# Reading a Binder Through Its Mutations: VRR-NUC Domain-Containing Protein

The target is the VRR-NUC domain-containing protein from an uncultured Caudovirales phage.

Target sequence: MKELTASQITAQAIKILESRFCFVWRQNNLAVRGRTFTGLKGVPDIIGYQKHTGVSVYCEVKTKTDKVSQYQIDFMNKAKTSGCHCLIATDVDGEVTLKEWPNY

Starting minibinder, the first template: MSEEERGEISEEEREEMKEALAWSFGKIGDQIASQLEFLLSVLESEESSEEEKEKAISDFQQFIRATTLNIERLLRVAKRL

Predicted starting complex, target first:
Amino acid sequence: MKELTASQITAQAIKILESRFCFVWRQNNLAVRGRTFTGLKGVPDIIGYQKHTGVSVYCEVKTKTDKVSQYQIDFMNKAKTSGCHCLIATDVDGEVTLKEWPNY
Amino acid sequence: MSEEERGEISEEEREEMKEALAWSFGKIGDQIASQLEFLLSVLESEESSEEEKEKAISDFQQFIRATTLNIERLLRVAKRL
């Protein structure tokens, strides 16, 4: 079975979060050719909040080859200590699984 | 809350609120377990410096304070049910 791409994992993770009544969207962190990336570093791939409760939701997408940067760790640690829902989305045998952001 | 006040929340909205609350409380439980396990691992490790232990305790305290406020907010949402 072909492994899911980062884009496929992201799309499926958004659907899972929406089924839990979250309002979330993709965060574009890619540098545009010929331009310096000027956004905040370490922001997760999927951001938003859960409707009704107002709790902030941050979800990083990780393929098997992706490495976690210290910028991502710093962002998520601050979000965790602030009480946000901090998650990681991975491909497990062709299905997207959302889990608690690991402690690094 | 009176029956009339409860009647202002649609049945669909009420069910969504219940599901959202259940999911959020579940995530809070997962986070508490994870953060406690991490704190204990740092405190029990012979390789942790005193600075690392102090930071882990401080981070856990901040997490618990924020989590308490989130629980209180979730309970206020629950009162609307």

Every structure and every binding outcome here is computed, not measured, and any of them may be mistaken.

## A20V

As for A20V, the binder ends up binding far better, according to the prediction. A20 is on the binder's helix 1, where its backbone hydrogen-bonds to the target's Q50 and its small side chain rests against Q50 and H52. V20 still touches both residues and adds F21, an aromatic residue in a target loop, although the backbone hydrogen bond is no longer seen. Nearby, the binder's E16 gives up its contact with H52 and forms a salt bridge with K51. A likely reason for the gain is that valine's larger nonpolar side chain offers more surface to F21. V20 joins the template.

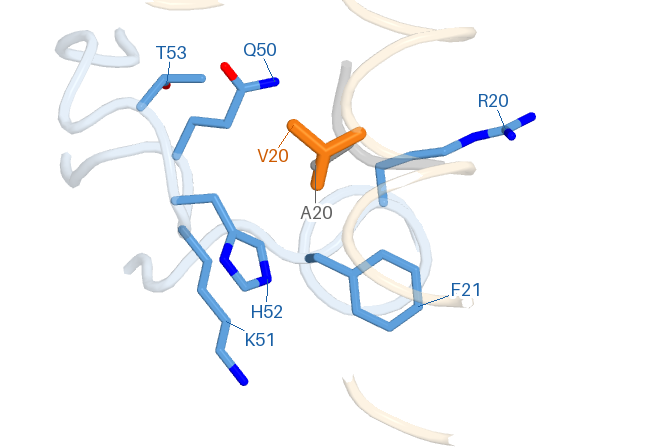
A20V in close-up, with the old side chain in gray, the new one in orange and target residues, including F21, Q50 and H52, in blue. Only one of the repeated predictions is pictured each time, with dashes for its possible hydrogen bonds; the text follows the consensus of the predictions, so the two can differ.

## Q31E

With the template as the baseline, Q31E lowers predicted affinity for the target. Q31 lies further along helix 1, in slight contact with the target's C84, H85 and E100. E31 gains something real in the model, a salt bridge with K80 on a target helix, but it also brings a negative charge close to E100, which is negative too. That repulsion may outweigh the new salt bridge. Q31 stays.

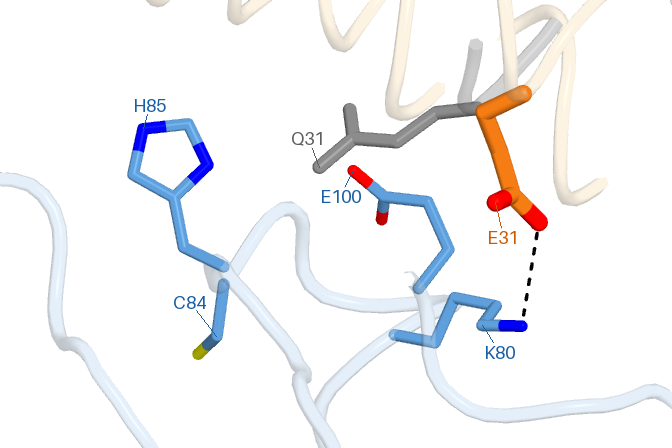
Q31E in close-up, beside the target's K80, C84, H85 and E100.

## V20T + W23Y

The binder is changed by V20T + W23Y, both on helix 1. What follows for binding is a large predicted impairment. In the template, V20 sits against the target's F21, Q50 and H52, while W23 covers R20 and C22. The model can't place the double mutant with confidence, so there are no new contacts to compare. Both mutations trade nonpolar character for a hydroxyl group, which may suit this patch poorly, but the pair can't say which one does the damage. The template keeps V20 and W23.

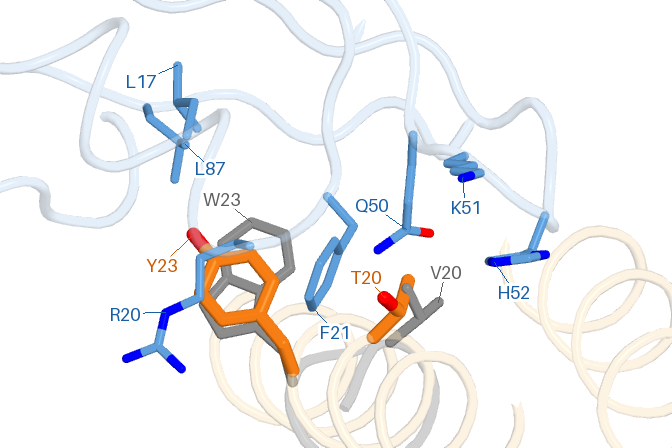
V20T and W23Y laid onto the earlier design's pose, near the target's L17, R20, F21, Q50 and H52.

## Q31G + R73L

In this model, Q31G + R73L appears to leave the binder far worse at binding the target. Q31 makes light contact with the target's C84, H85 and E100, and R73, on helix 2, makes light contact with T53 and V55. Again the variant has no dependable predicted placement. Glycine removes the side chain at 31 and can loosen a helix, while leucine removes a positive charge at 73. Either change could matter, and the contacts don't separate them. Neither is carried forward.

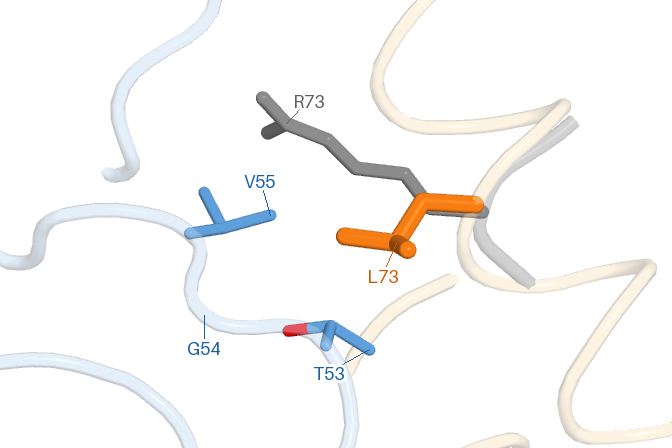
R73L laid onto the earlier design's pose, near the target's T53, G54 and V55.

## F38H

As for F38H, the binder ends up binding about as well as before, by prediction. F38 is near the end of helix 1, where it rests against N103 in a target loop. H38 touches the same residue, and no other contact changes. Both side chains carry an aromatic ring, which may be why one can stand in for the other. With no gain to keep, the template retains F38.

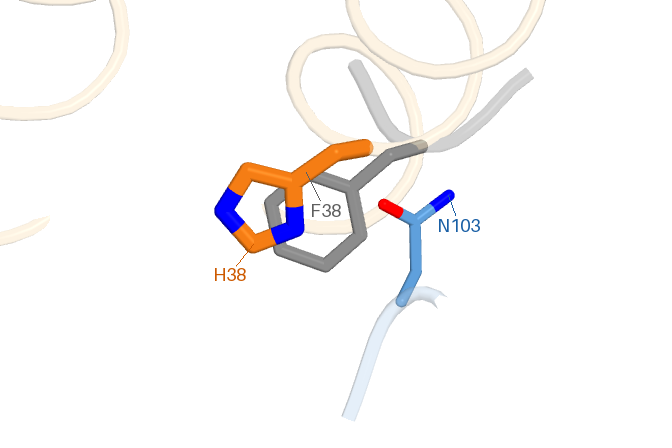
F38H in close-up, beside the target's N103.

## F63H

With the template as the baseline, F63H lowers predicted affinity for the target. F63 belongs to helix 2 and sits against T81 on a target helix. H63 leans on the neighboring K80 instead. Other contacts are reshuffled: the binder's N70, R73 and L74 gain touches on G83, V55 and T53, while E13, W23 and D59 lose theirs on H52, C22 and T81. Histidine is smaller and more polar than phenylalanine, so it may fill this spot less well. F63 remains.

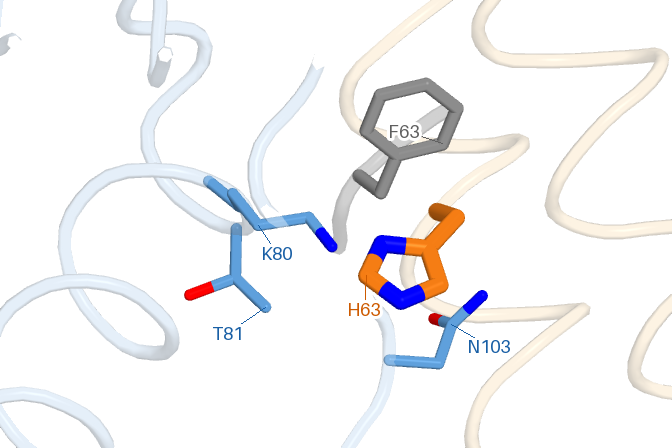
F63H in close-up, near the target's K80, T81 and N103.

## K27T + Q62R

The binder is changed by K27T on helix 1 and Q62R on helix 2. What follows for binding is a predicted impairment. K27 touches the target's H85 and forms a salt bridge with E100. T27 keeps the first contact but, having no charge, can't keep the second. Q62 rests against T81, and R62 only grazes it. The lost salt bridge is a plausible cause, but Q62R may contribute as well. Both mutations are dropped.

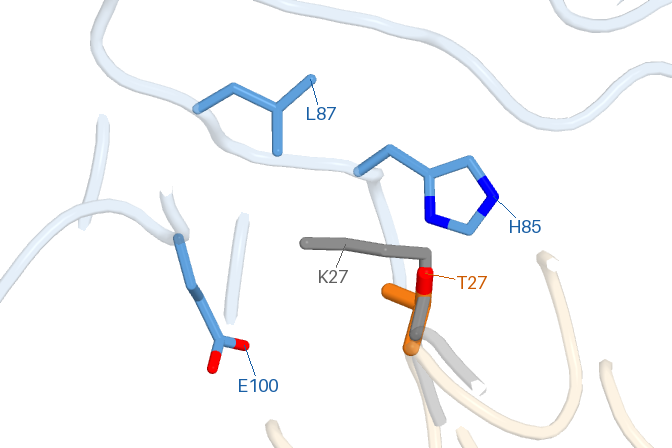
K27T in close-up, near the target's H85, L87 and E100.

## Q35M + F38K

In this model, Q35M + F38K appears to leave the binder better at binding the target. Both positions lie in the later part of helix 1. Q35 has only a light touch on the target's K80, whereas M35 rests firmly against it. K38 holds the contact with N103 that F38 had. The binder's S34 also gains a hydrogen bond to K80, while K27 loses its salt bridge with E100. Methionine's longer nonpolar side chain may lie well along the carbon chain of K80, but the two mutations arrive together and the credit can't be divided. Both enter the template.

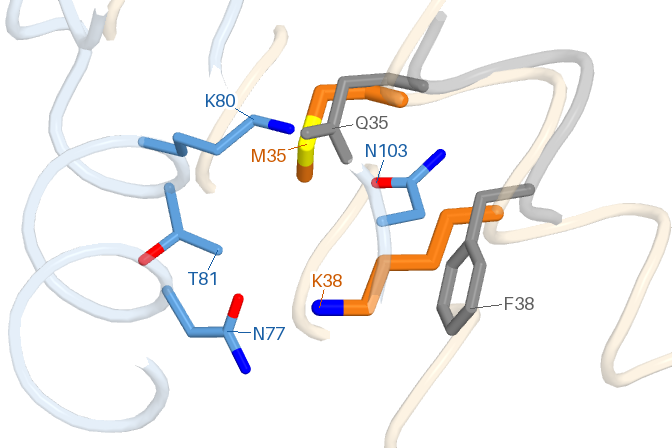
Q35M and F38K in close-up, near the target's N77, K80, T81 and N103.

## K27M

As for K27M, the binder ends up binding about as well as before, again by prediction. In this template, K27 makes only slight contact with the target's H85 and L87, and no salt bridge is seen. M27 sits more fully against H85. Elsewhere, the binder's Q31 gains a contact with E100 and S34 loses its hydrogen bond to K80. With little interaction from K27 to lose, a neutral side chain of similar length may simply break even. K27 stays in the template.

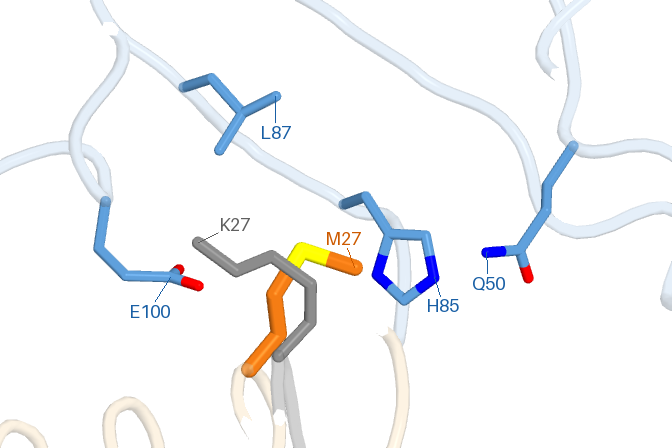
K27M in close-up, near the target's Q50, H85, L87 and E100.

## K27T + F63M

With the template as the baseline, K27T + F63M lowers predicted affinity for the target. T27 looks good locally, touching H85 and E100 and hydrogen-bonding to E100. At position 63 the template has both a side-chain contact with T81 and a hydrogen bond between the two backbones. M63 shows neither and rests against K80. The binder's M35 also loses its contact with K80. The loss of the T81 contacts may explain the drop, as F63H also moved the side chain from T81 to K80, but this pair doesn't isolate either mutation. The template is unchanged.

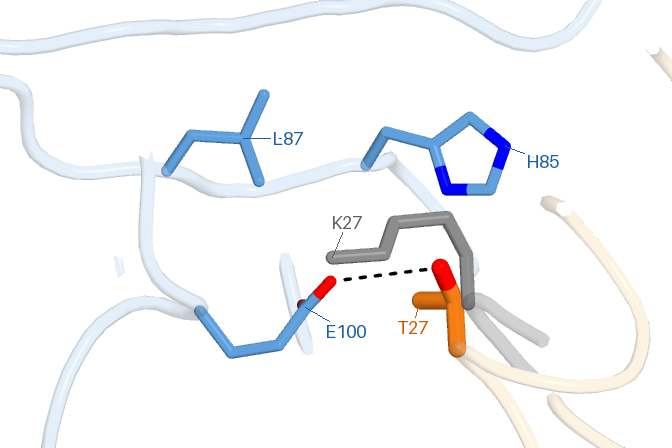
K27T in close-up, near the target's H85, L87 and E100.

## W23E + R73Y

The binder is changed by W23E on helix 1 and R73Y on helix 2. What follows for binding is a large predicted impairment. W23 covers the target's R20 and C22, and R73 lightly touches T53 and V55. The model offers no trustworthy position for the variant, so its contacts can't be read. Replacing a large aromatic side chain with a small charged one is a likely source of trouble, even with R20's positive charge nearby, though R73Y could share the blame. W23 and R73 both stay.

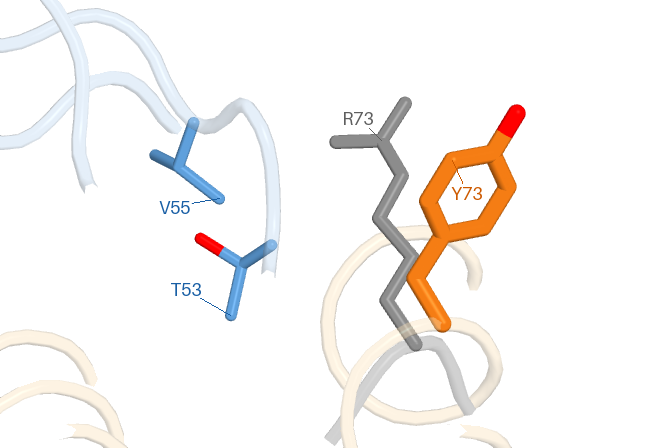
R73Y laid onto the earlier design's pose, near the target's T53 and V55.

## Q31T

In this model, Q31T appears to leave the binder better at binding the target. Q31's side chain hydrogen-bonds to the backbone of the target's C84. T31 gives that up, touches K80 and E100, and hydrogen-bonds to E100. Its neighbors gain too: W23 and K27 both touch H85, and K27 hydrogen-bonds to the backbone of C86. Threonine is polar but uncharged, so it can probably meet E100 without the repulsion that Q31E risked. T31 joins the template.

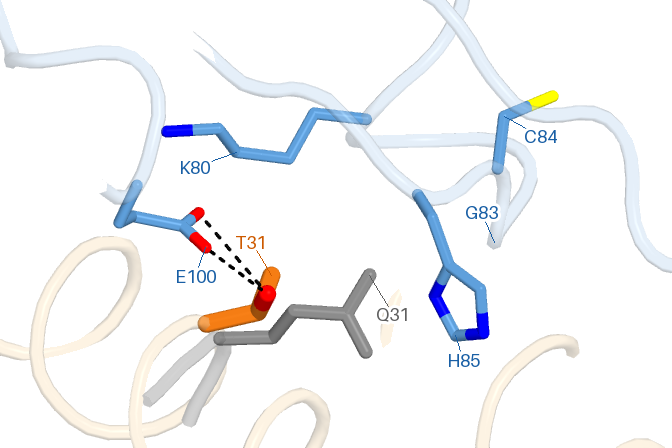
Q31T in close-up, near the target's K80, C84, H85 and E100.

## K27M, on the T31 template

As for K27M in this new setting, the binder ends up binding worse, by prediction. K27 now does more than it did when this mutation was first tried: it touches H85 and L87, hydrogen-bonds to the backbone of C86 and forms a salt bridge with E100. M27 keeps only the H85 contact. W23 and T31 also lose contacts, with H85 and E100 respectively. Methionine can't replace a positive charge, which probably matters more now that the charge is in use. K27 stays.

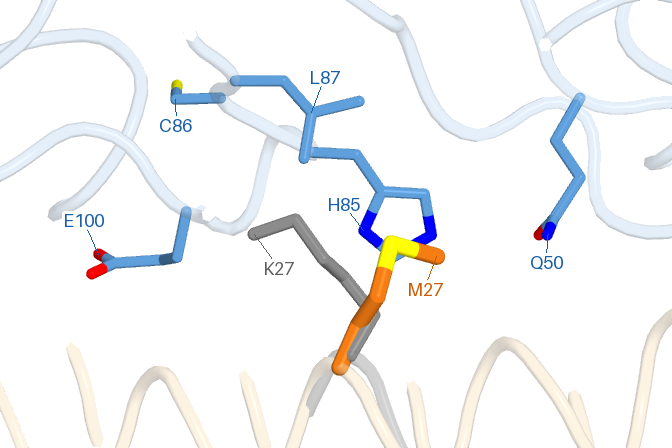
K27M in close-up, near the target's H85, C86, L87 and E100.

## M17K + W23F

With the template as the baseline, M17K + W23F lowers predicted affinity for the target. Both residues are on helix 1. M17 rests against H52, and so does K17. W23 spans L17, R20, C22 and H85, whereas F23 reaches only R20. The contacts point to the smaller ring at 23 as the likelier problem, but this pair alone can't prove it. Neither mutation is kept.

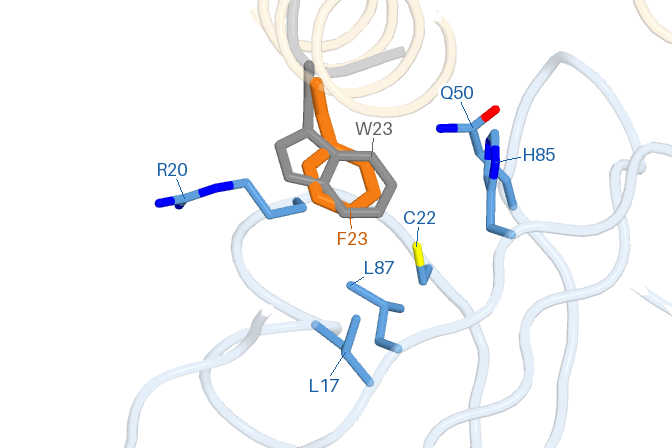
W23F in close-up, near the target's L17, R20, C22 and H85.

## W23F

The binder is changed by W23F alone. What follows for binding is a predicted impairment. The contacts shift just as they did in the pair: L17, C22 and H85 are lost, R20 is kept, and the binder's E19 gains a touch on R20. W23F is therefore enough to weaken the modelled binding without M17K, whose own effect remains unknown. Phenylalanine is aromatic but smaller, and it seems unable to cover the same ground. W23 stays.

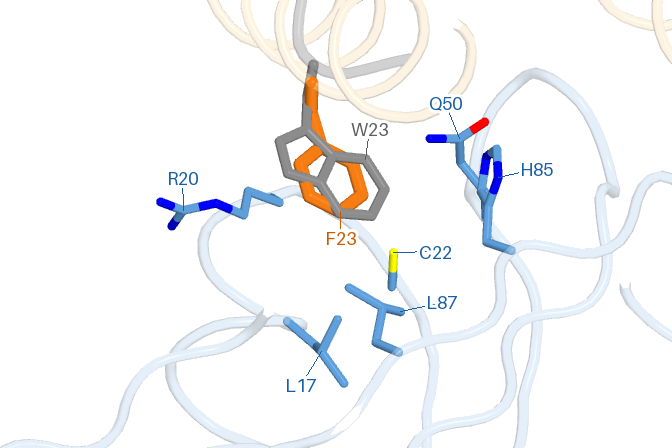
W23F as a single mutation in close-up, near the target's L17, R20, C22 and H85.

## D30L

In this model, D30L appears to leave the binder worse at binding the target. D30, on helix 1, sits against E100. L30 hardly meets it, and the binder's S34 loses its own contact with E100. Charge alone would not suggest this result, because the mutation removes one of two neighboring negative charges. The lost contacts agree with the drop but don't fully explain it. D30 stays.

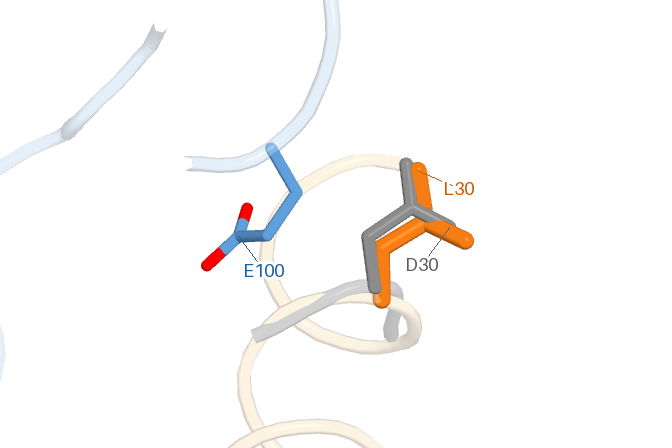
D30L in close-up, beside the target's E100.

## The final design

The best design is the template that carries A20V, Q31T, Q35M and F38K, and it is predicted to bind far better than the starting one.

Final sequence: MSEEERGEISEEEREEMKEVLAWSFGKIGDTIASMLEKLLSVLESEESSEEEKEKAISDFQQFIRATTLNIERLLRVAKRL

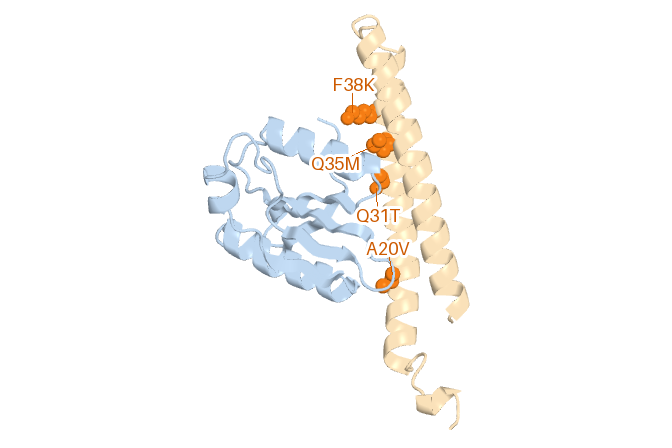
The whole final complex, with the target in pale blue, the binder in pale orange and the side chains that differ from the start as orange spheres.

## What this target wants from a binder

The predictions favor a binder whose helix 1 carries most of the interface, with helix 2 supporting it along T81, S82 and G83.

Position 20 favors a compact nonpolar side chain against F21 and Q50: valine clearly improves on alanine. Threonine fails there only alongside W23Y, so its own effect is open. Position 23 favors tryptophan, which spans L17, R20, C22 and H85. Phenylalanine alone is worse, and tyrosine and glutamate both appear in variants that fare far worse, each with a second mutation.

Around E100, the predictions favor a positive or neutral polar partner. K27 is worth keeping when it pairs with E100, though methionine matches it in a template where that salt bridge is absent. Threonine suits position 31, while glutamate there is worse. D30 is a caution against reasoning from charge alone, since replacing this acid with leucine doesn't help.

Near K80 and N103, M35 and K38 improve the design as a pair, with their separate shares unknown. Position 38 seems tolerant, as phenylalanine and histidine score alike in the one direct comparison. On helix 2, F63 is best left against T81: histidine is worse by itself, and methionine is worse in company with K27T.

The things to avoid are shrinking or charging the side chain at 23, adding an acid at 31, and giving up K27's charge while it is in use. R73 deserves care as well, but both of its mutations come with risky partners, so its importance is unsettled.